The starting design is a nanobody that lies against a helical face of its target, a TfoX N-terminal domain-containing protein from Nocardiaceae. Every structure and binding effect here is computed rather than measured, and may be mistaken. Numbering is sequential along each chain, with no antibody scheme.

Target: MAYDELLADRIRDALRDQESLREQKMFGGLAFMVRDRMVVCVGTENRALLVRVDGVREPEYLQLDGAHHAVMGKGRSMGEGWITVDAEALTSEQALQFWVGAALEHHADT

Starting nanobody: QVQLVESGGGLVQAEGSLRLSCLVSGDTSSGFAMGWYRQAPGKQREFVARIGILGNLDYADSVRGRFTISKDNSKKTLYLQMGSLQPEDTAVYYCRLISYGSYWGQGTQVTVSS

A model of the two together, with the target as the first chain:
């Protein structure tokens, strides 16, 4: 298993009402796609959740507990607005709802 | 279940003002983004204003400086204060809530006469 199955179940439940939801392996984890665009990706233990947020607001998101600018292998940036959230920061439902909501807010504008 | 009910629309003269309200009811126990959209006859629905999940305020360029979005959490109400109204602001205005789902109100008509 390359991804956290319990977190994936929580994400699947959170997105159940989204149009054209499907799951796809990406970035070494499990991406959740709405209308063929990624909302979030459930990753490994050191990158529990990958989200795309509005890049203009990335500095504000990065101040939040467990949030890090997303990098690829060898430390290369994934680009503006790509954030990983540590598993420890996602234990509460409120925290999960916030990050999924931030991703959905960005996704709604695309 | 979440329900959104808009009110405050009507007929107003150019350069006039209106305040739209959106009453939110149902299970809204967590953070979310809320906003206003509008649809003029024969056009696609377009973004007007939003309070983002971080509390940030965003406006479409066409309304920036004339419209103000706000909310009152104790009344579970989202507001849009519209000033310096012009005929091109004529549209049905919709309230939207973005959470795990996406919810829309029924819309309220705003008509600006010249």
């Amino acid at each position: 298993m390359a991804y956290d199955e319990l977190l994936a179940d929580r994400i699947r439940d959170a997105l159940r009402d989204q149009e054209s939801l499907r799951e796809q392996k990406m970035f070494g984890g499990l991406a959740f796609m709405v209308r063929d665009r990624m909302v979030v990706c459930v990753g490994t233990e050191n990158r529990a959740l990958l989200v795309r947020v509005d890049g203009v607001r990335e500095p504000e998101y990065l101040q939040l507990d467990g949030a890090h600018h997303a990098v690829m292998g060898k430390g290369r940036s994934m680009g503006e607005g790509w954030i990983t959230v540590d598993a420890e920061a996602l234990t509460s439902e409120q925290a999960l709802q916030f990050w999924v909501g931030a991703a959905l807010e960005h996704h709604a504008d695309t | 279940q979440v329900q959104l009910v808009e009110s405050g629309g009507g007929l107003v003269q150019a350069e006039g003002s209106l305040r739209l309200s959106c009453l939110v009811s149902g299970d809204t126990s967590s953070g979310f983004a809320m906003g206003w959209y509008r649809q003029a006859p024969g056009k696609q629905r377009e973004f007007v204003a939003r309070i983002g999940i971080l509390g940030n305020l965003d406006y479409a360029d066409s309304v920036r400086g004339r419209f103000t979005i706000s909310k009152d959490n104790s009344k579970k109400t989202l507001y849009l204060q519209m000033g310096s109204l012009q005929p091109e602001d004529t549209a049905v205005y919709y309230c939207r809530l973005i959470s795990y789902g996406s919810y829309w109100g029924q819309g309220t008509q705003v008509t600006v006469s010249s």

CDR2 supplies much of the interface. Its Ile53 and Leu54 cover the target's aromatic Tyr61 and Phe98, while its Arg50 forms salt bridges with the target's Glu105 and Asp109. From CDR3, Tyr100 reaches a patch around the target's Gln18 and Gln97. Each trial makes substitutions in the working design, the best nanobody so far.

Trial 1 changes isoleucine 53 to tryptophan and tyrosine 100 to threonine. Ile53 nestles against the target's Tyr61, Phe98, Gly101 and Ala102, and Tyr100 against its Ala14, Gln97 and Val100. Computed binding goes down sharply, and no reliable pose emerges. Tryptophan may crowd one site while threonine underfills the other.

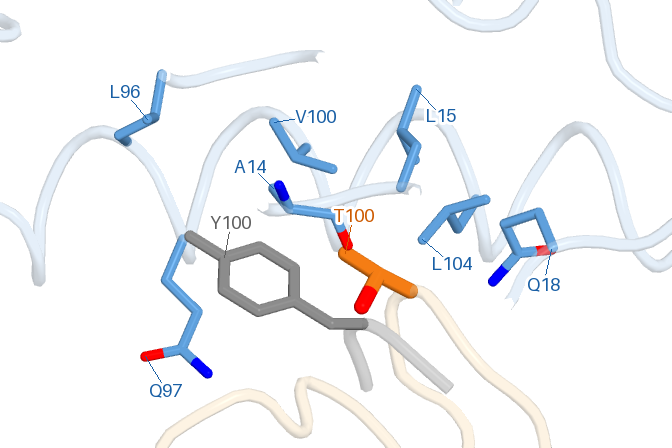
Tyrosine 100 to threonine, overlaid on the earlier pose, with the old side chain gray, the new one orange, and target residues such as Gln18 and Gln97 blue. Dashes in these pictures mark polar contacts in a single prediction; some don't hold up in repeat predictions, and the text doesn't count them.

Trial 2 takes leucine 54 to histidine, isoleucine 98 to methionine and tyrosine 100 to asparagine. Leu54 contacts the target's Arg57, Glu60, Tyr61 and Phe98, Ile98 meets its Leu104, and Tyr100 lies by its Gln97. The variant is predicted to bind far worse. Its placement is uncertain, but polar replacements plausibly weaken the hydrophobic contacts.

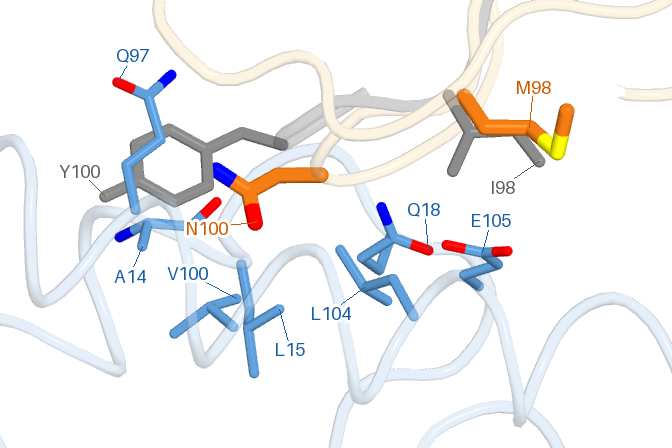
Tyrosine 100 to asparagine and isoleucine 98 to methionine, overlaid on the earlier pose near the target's Gln97 and Leu104.

In trial 3, the substitutions are alanine 33 to leucine and leucine 57 to threonine. Ala33 rests on the target's Glu105, and Leu57 grazes its Arg57. The pair is predicted to destabilize the complex greatly. No dependable structure results, though leucine may need more room than Glu105 leaves.

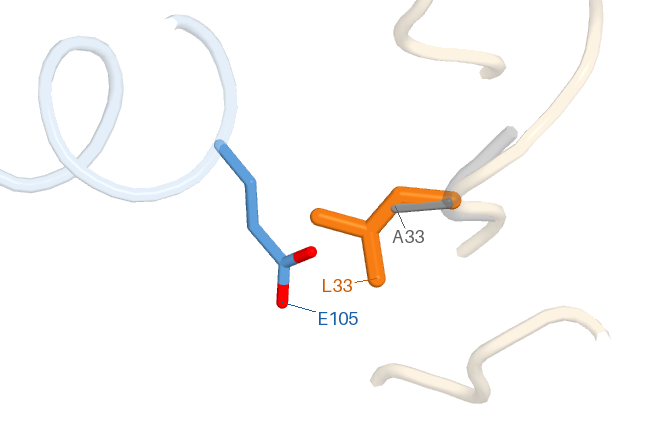
Alanine 33 to leucine, overlaid on the earlier pose beside the target's Glu105.

Trial 4 combines alanine 33 to glycine, asparagine 56 to glutamate and isoleucine 98 to valine. The old residues touch the target's Glu105, Arg57 and Leu104, respectively. This ranks far worse, with no trustworthy pose. Shortening side chains may loosen the fit, and the new acid could repel the target's Glu60.

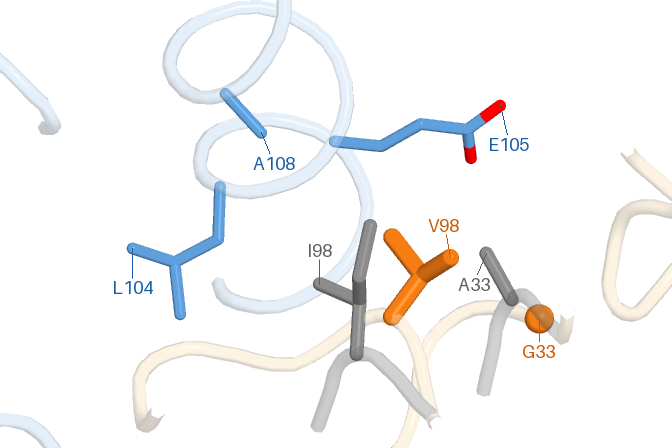
Isoleucine 98 to valine and alanine 33 to glycine, overlaid on the earlier pose near the target's Leu104 and Glu105.

Trial 5 changes arginine 50 to serine, at the salt bridges to the target's Glu105 and Asp109, and isoleucine 53 to glycine, beside its Tyr61 and Phe98. Together they are predicted to be very harmful. The binder's position becomes unclear, perhaps because a charged anchor and a hydrophobic one disappear at once.

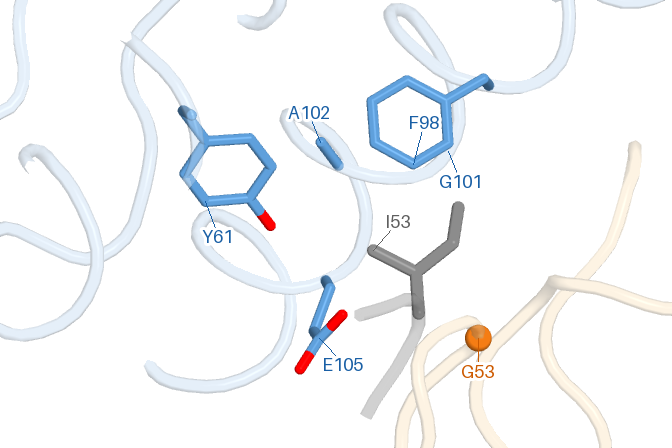
Isoleucine 53 to glycine, overlaid on the earlier pose by the target's Tyr61 and Phe98.

Trial 6 pairs leucine 54 to tyrosine with serine 99 to histidine. Leu54 sits against the target's Tyr61 and Phe98, while Ser99 brushes its Leu104. Computed binding goes down steeply, leaving no convincing pose. Either ring might be too bulky.

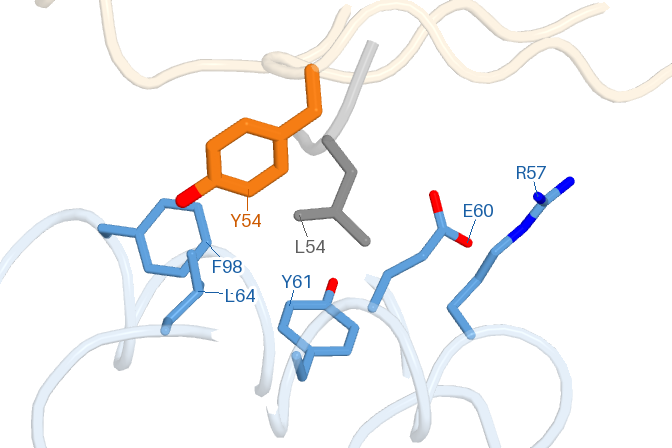
Leucine 54 to tyrosine, overlaid on the earlier pose among the target's Arg57, Tyr61 and Phe98.

Trial 7 takes isoleucine 53 to glycine and asparagine 56 to aspartate, at contacts with the target's aromatic patch and Arg57, respectively. The design is predicted to bind much worse and cannot be placed reliably. Any attraction between aspartate and Arg57 apparently fails to offset the missing isoleucine.

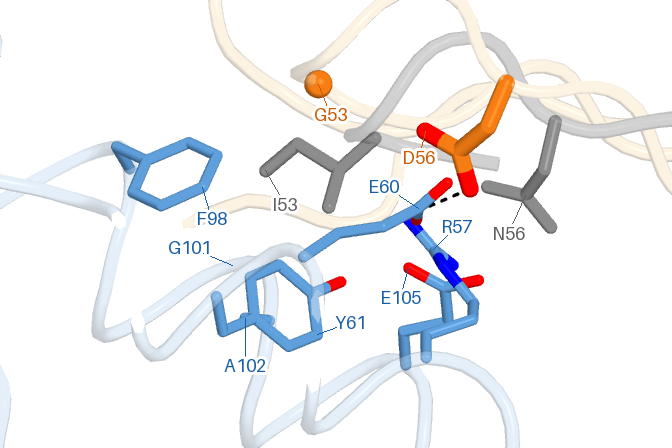
Isoleucine 53 to glycine and asparagine 56 to aspartate, near the target's Phe98 and Arg57.

Trial 8 makes the substitutions arginine 50 to lysine, asparagine 56 to histidine and serine 102 to asparagine. Arg50 pairs with the target's Glu105 and Asp109, Asn56 leans on its Arg57, and Ser102 has no lasting contact. The set is predicted to stabilize the complex greatly and becomes the working design.

Lys50 keeps the salt bridges and also lies snugly against Glu105. His56 retains the Arg57 contact and adds a hydrogen bond to the target's Glu60, while Asn102 skims its Gln18. The binder's Asp58 loses a salt bridge to Arg57. A closer fit to the target's acids may explain the gain, though no substitution can claim it alone.

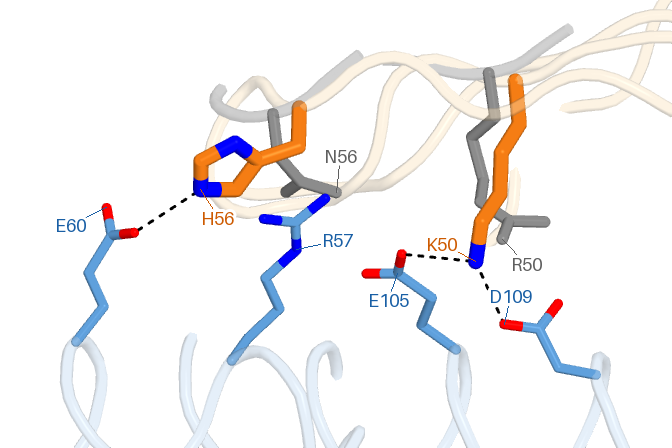
Arginine 50 to lysine and asparagine 56 to histidine, with the target's Arg57, Glu60, Glu105 and Asp109.

Trial 9 changes glycine 31 to serine, leucine 54 to phenylalanine and arginine 96 to lysine. Gly31 and Arg96 only graze the target's Gln97 and Ala108, whereas Leu54 sits in its aromatic patch. The variant ranks far worse, without a credible pose. Phenylalanine is still hydrophobic, so shape may matter at position 54, though the other changes could be responsible.

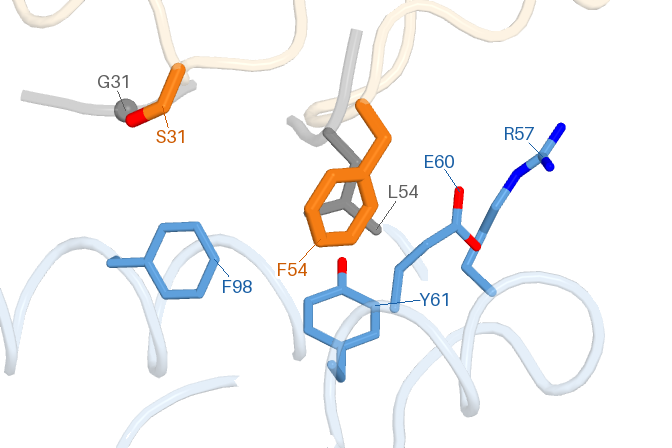
Leucine 54 to phenylalanine and glycine 31 to serine, with the target's Tyr61 and Phe98.

Trial 10 tries histidine 56 to valine and glycine 101 to glutamine. His56 contacts the target's Arg57 and Glu60, and the binder's Gly101 brushes the target's Gln18. Computed binding goes down a long way. Val56 still meets Arg57 and Gln101 still skims Gln18, but the hydrogen bond to Glu60 is gone, as is Leu54's contact with it. Losing hold of Glu60 is a likely cause.

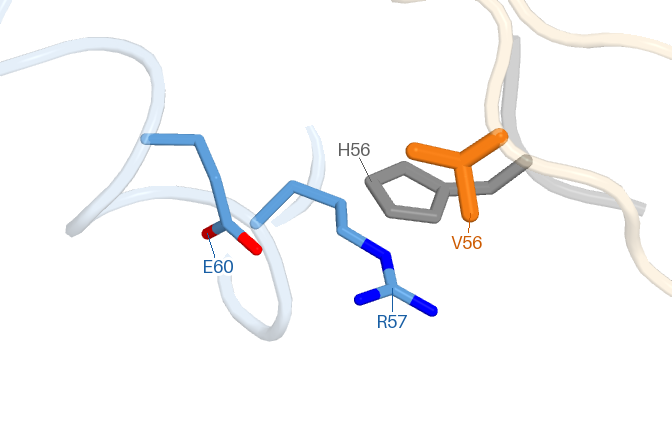
Histidine 56 to valine, beside the target's Arg57 and Glu60.

In trial 11, lysine 50 to histidine alters the partner of the target's Glu105 and Asp109, and leucine 54 to arginine alters the neighbor of its Tyr61 and Phe98. These are predicted to be severely harmful, and the pose is unresolved. Histidine is shorter and usually neutral, while arginine could repel the target's Arg57.

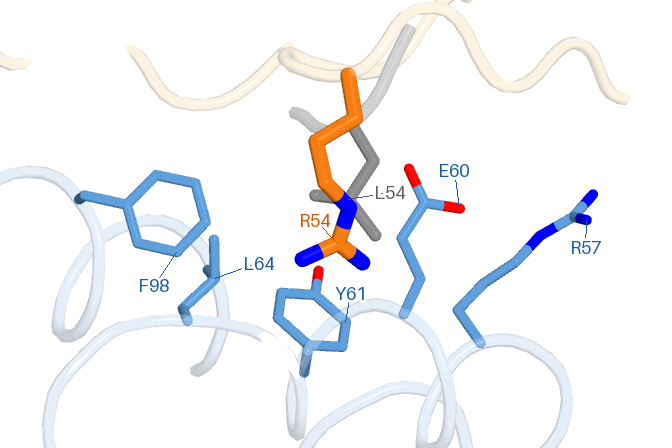
Leucine 54 to arginine, overlaid on the earlier pose near the target's Arg57 and Tyr61.

Trial 12 changes glycine 52 to lysine and isoleucine 98 to arginine. Gly52 just reaches the target's Glu105, and Ile98 rests on its Leu104. The result ranks worse.

Lys52 forms salt bridges with the target's Asp54 and Asp109 and presses against Glu105, while Arg98 merely grazes the target's Ala108. The binder's Phe32 gains contact with the target's Gly101 and Leu104, but Ala33's contact and Lys50's salt bridge with Glu105 vanish, and Ile53 shifts from Tyr61 toward Glu105. The new interactions seem to cost more established ones.

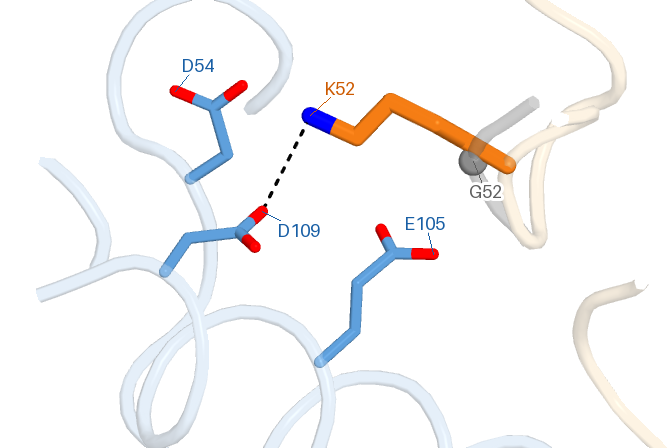
Glycine 52 to lysine, with the target's Asp54, Glu105 and Asp109.

Trial 13 takes leucine 54 to valine, in the target's aromatic patch, and serine 99 to asparagine, at light contacts with its Gln18 and Leu104. The variant is predicted to bind far worse. No firm pose is available, but valine may be too short to fill leucine's place.

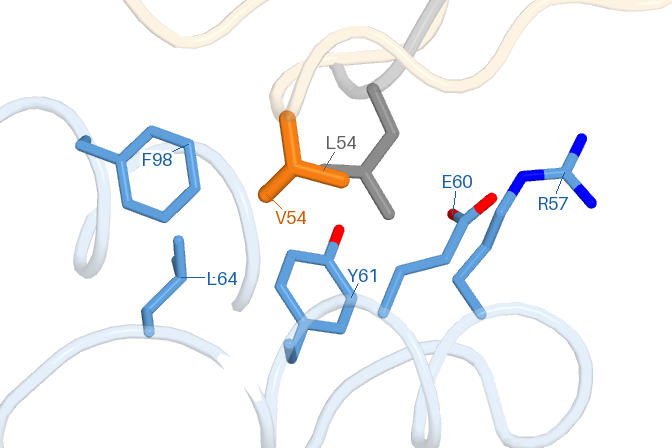
Leucine 54 to valine, among the target's Arg57, Tyr61 and Phe98.

Trial 14 combines leucine 54 to aspartate with histidine 56 to asparagine. Both old residues contact the target's Arg57 and Glu60. The pair is predicted to destabilize the complex badly, leaving its arrangement in doubt. Aspartate probably suits neither the aromatic patch nor Glu60, and asparagine may forfeit the hydrogen bond.

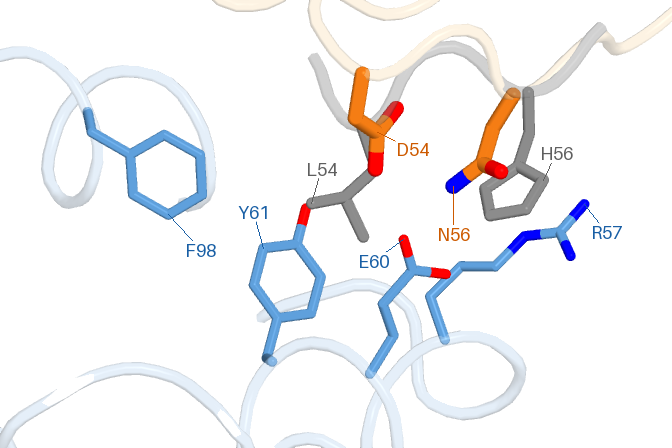
Leucine 54 to aspartate and histidine 56 to asparagine, overlaid on the earlier pose by the target's Arg57 and Glu60.

Trial 15 changes serine 30 to tyrosine and tyrosine 100 to histidine. Ser30 hydrogen bonds to the target's Gln97, and Tyr100 lies against its Ala14, Gln97 and Val100. Computed binding is about unchanged, so the working design stays. His100 makes only light contacts, but Tyr30 rests on the target's Glu93 and Gln97, and the binder's Tyr103 gains a hydrogen bond to the target's Asp17. Gains and losses may cancel.

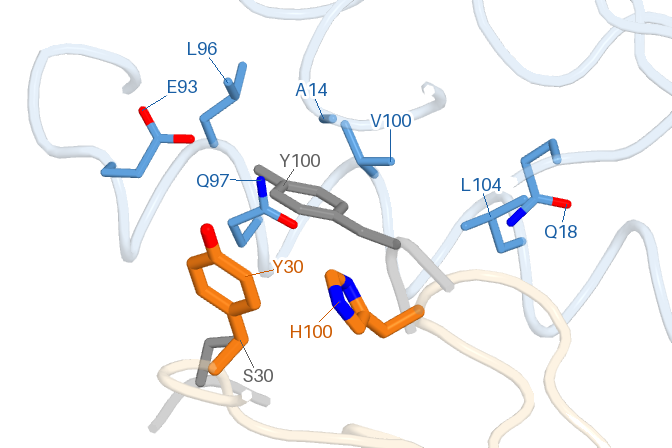
Tyrosine 100 to histidine and serine 30 to tyrosine, near the target's Gln18, Glu93 and Gln97.

Trial 16 takes threonine 28 to isoleucine and phenylalanine 32 to tyrosine, both CDR1 residues without lasting target contact. The pair is predicted to be helpful and is carried forward. Neither new side chain engages the target, and Ser30 sits less snugly against the target's Gln97, so the contacts do not explain the gain.

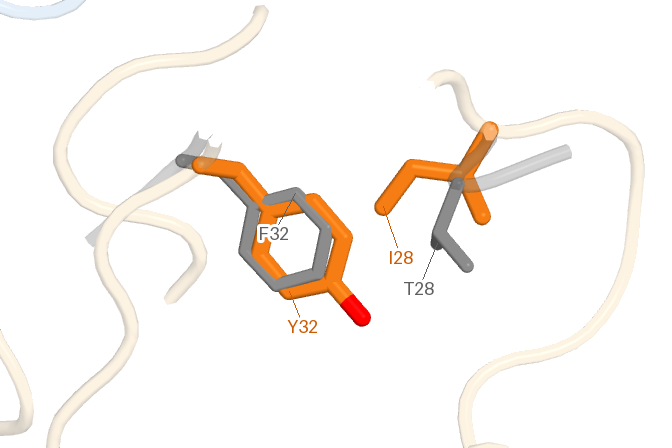
Threonine 28 to isoleucine and phenylalanine 32 to tyrosine, with no target residue close enough to draw.

Trial 17 changes aspartate 58 to lysine and tyrosine 100 to glutamine. By now Asp58 only brushes the target's Arg57, and Tyr100 its Gln97. Computed binding goes up, and both substitutions are kept. Lys58 lightly touches the target's Asp109, and Gln100 its Gln18 and Leu104. Such faint contacts explain little, though replacing an acid with a base may suit this acidic surface.

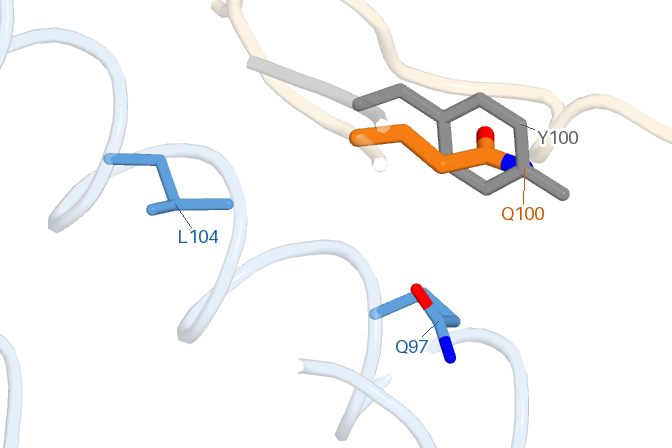
Tyrosine 100 to glutamine, near the target's Gln97 and Leu104.

The best design overall carries the substitutions from trials 8, 16 and 17. It is predicted to bind far better than the start, with a confidently modelled interface.

Final nanobody: QVQLVESGGGLVQAEGSLRLSCLVSGDISSGYAMGWYRQAPGKQREFVAKIGILGHLKYADSVRGRFTISKDNSKKTLYLQMGSLQPEDTAVYYCRLISQGNYWGQGTQVTVSS

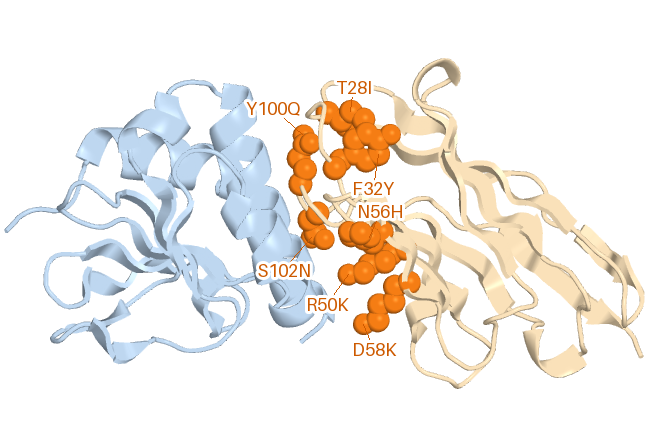
The final complex, with the target pale blue, the binder pale orange and side chains that differ from the start as orange spheres.

For this target, the predictions favor an interface built around CDR2. Binder positions 53 and 54 call for branched hydrophobic side chains, isoleucine and leucine, over the target's Tyr61 and Phe98. Position 50 suits a long positive side chain, with lysine bridging the target's Glu105 and Asp109, and position 56 suits a histidine that can hydrogen bond to its Glu60. A small Ala33 and a hydrophobic Ile98 complete the fit around Glu105, while position 100 can do without its aromatic ring in the later designs.

The predictions argue against resizing or adding polarity at 53 and 54, dropping the charge at 50, placing acids or valine at 56, and adding salt bridges that displace existing contacts. Because substitutions always came in groups, each of these preferences remains an inference.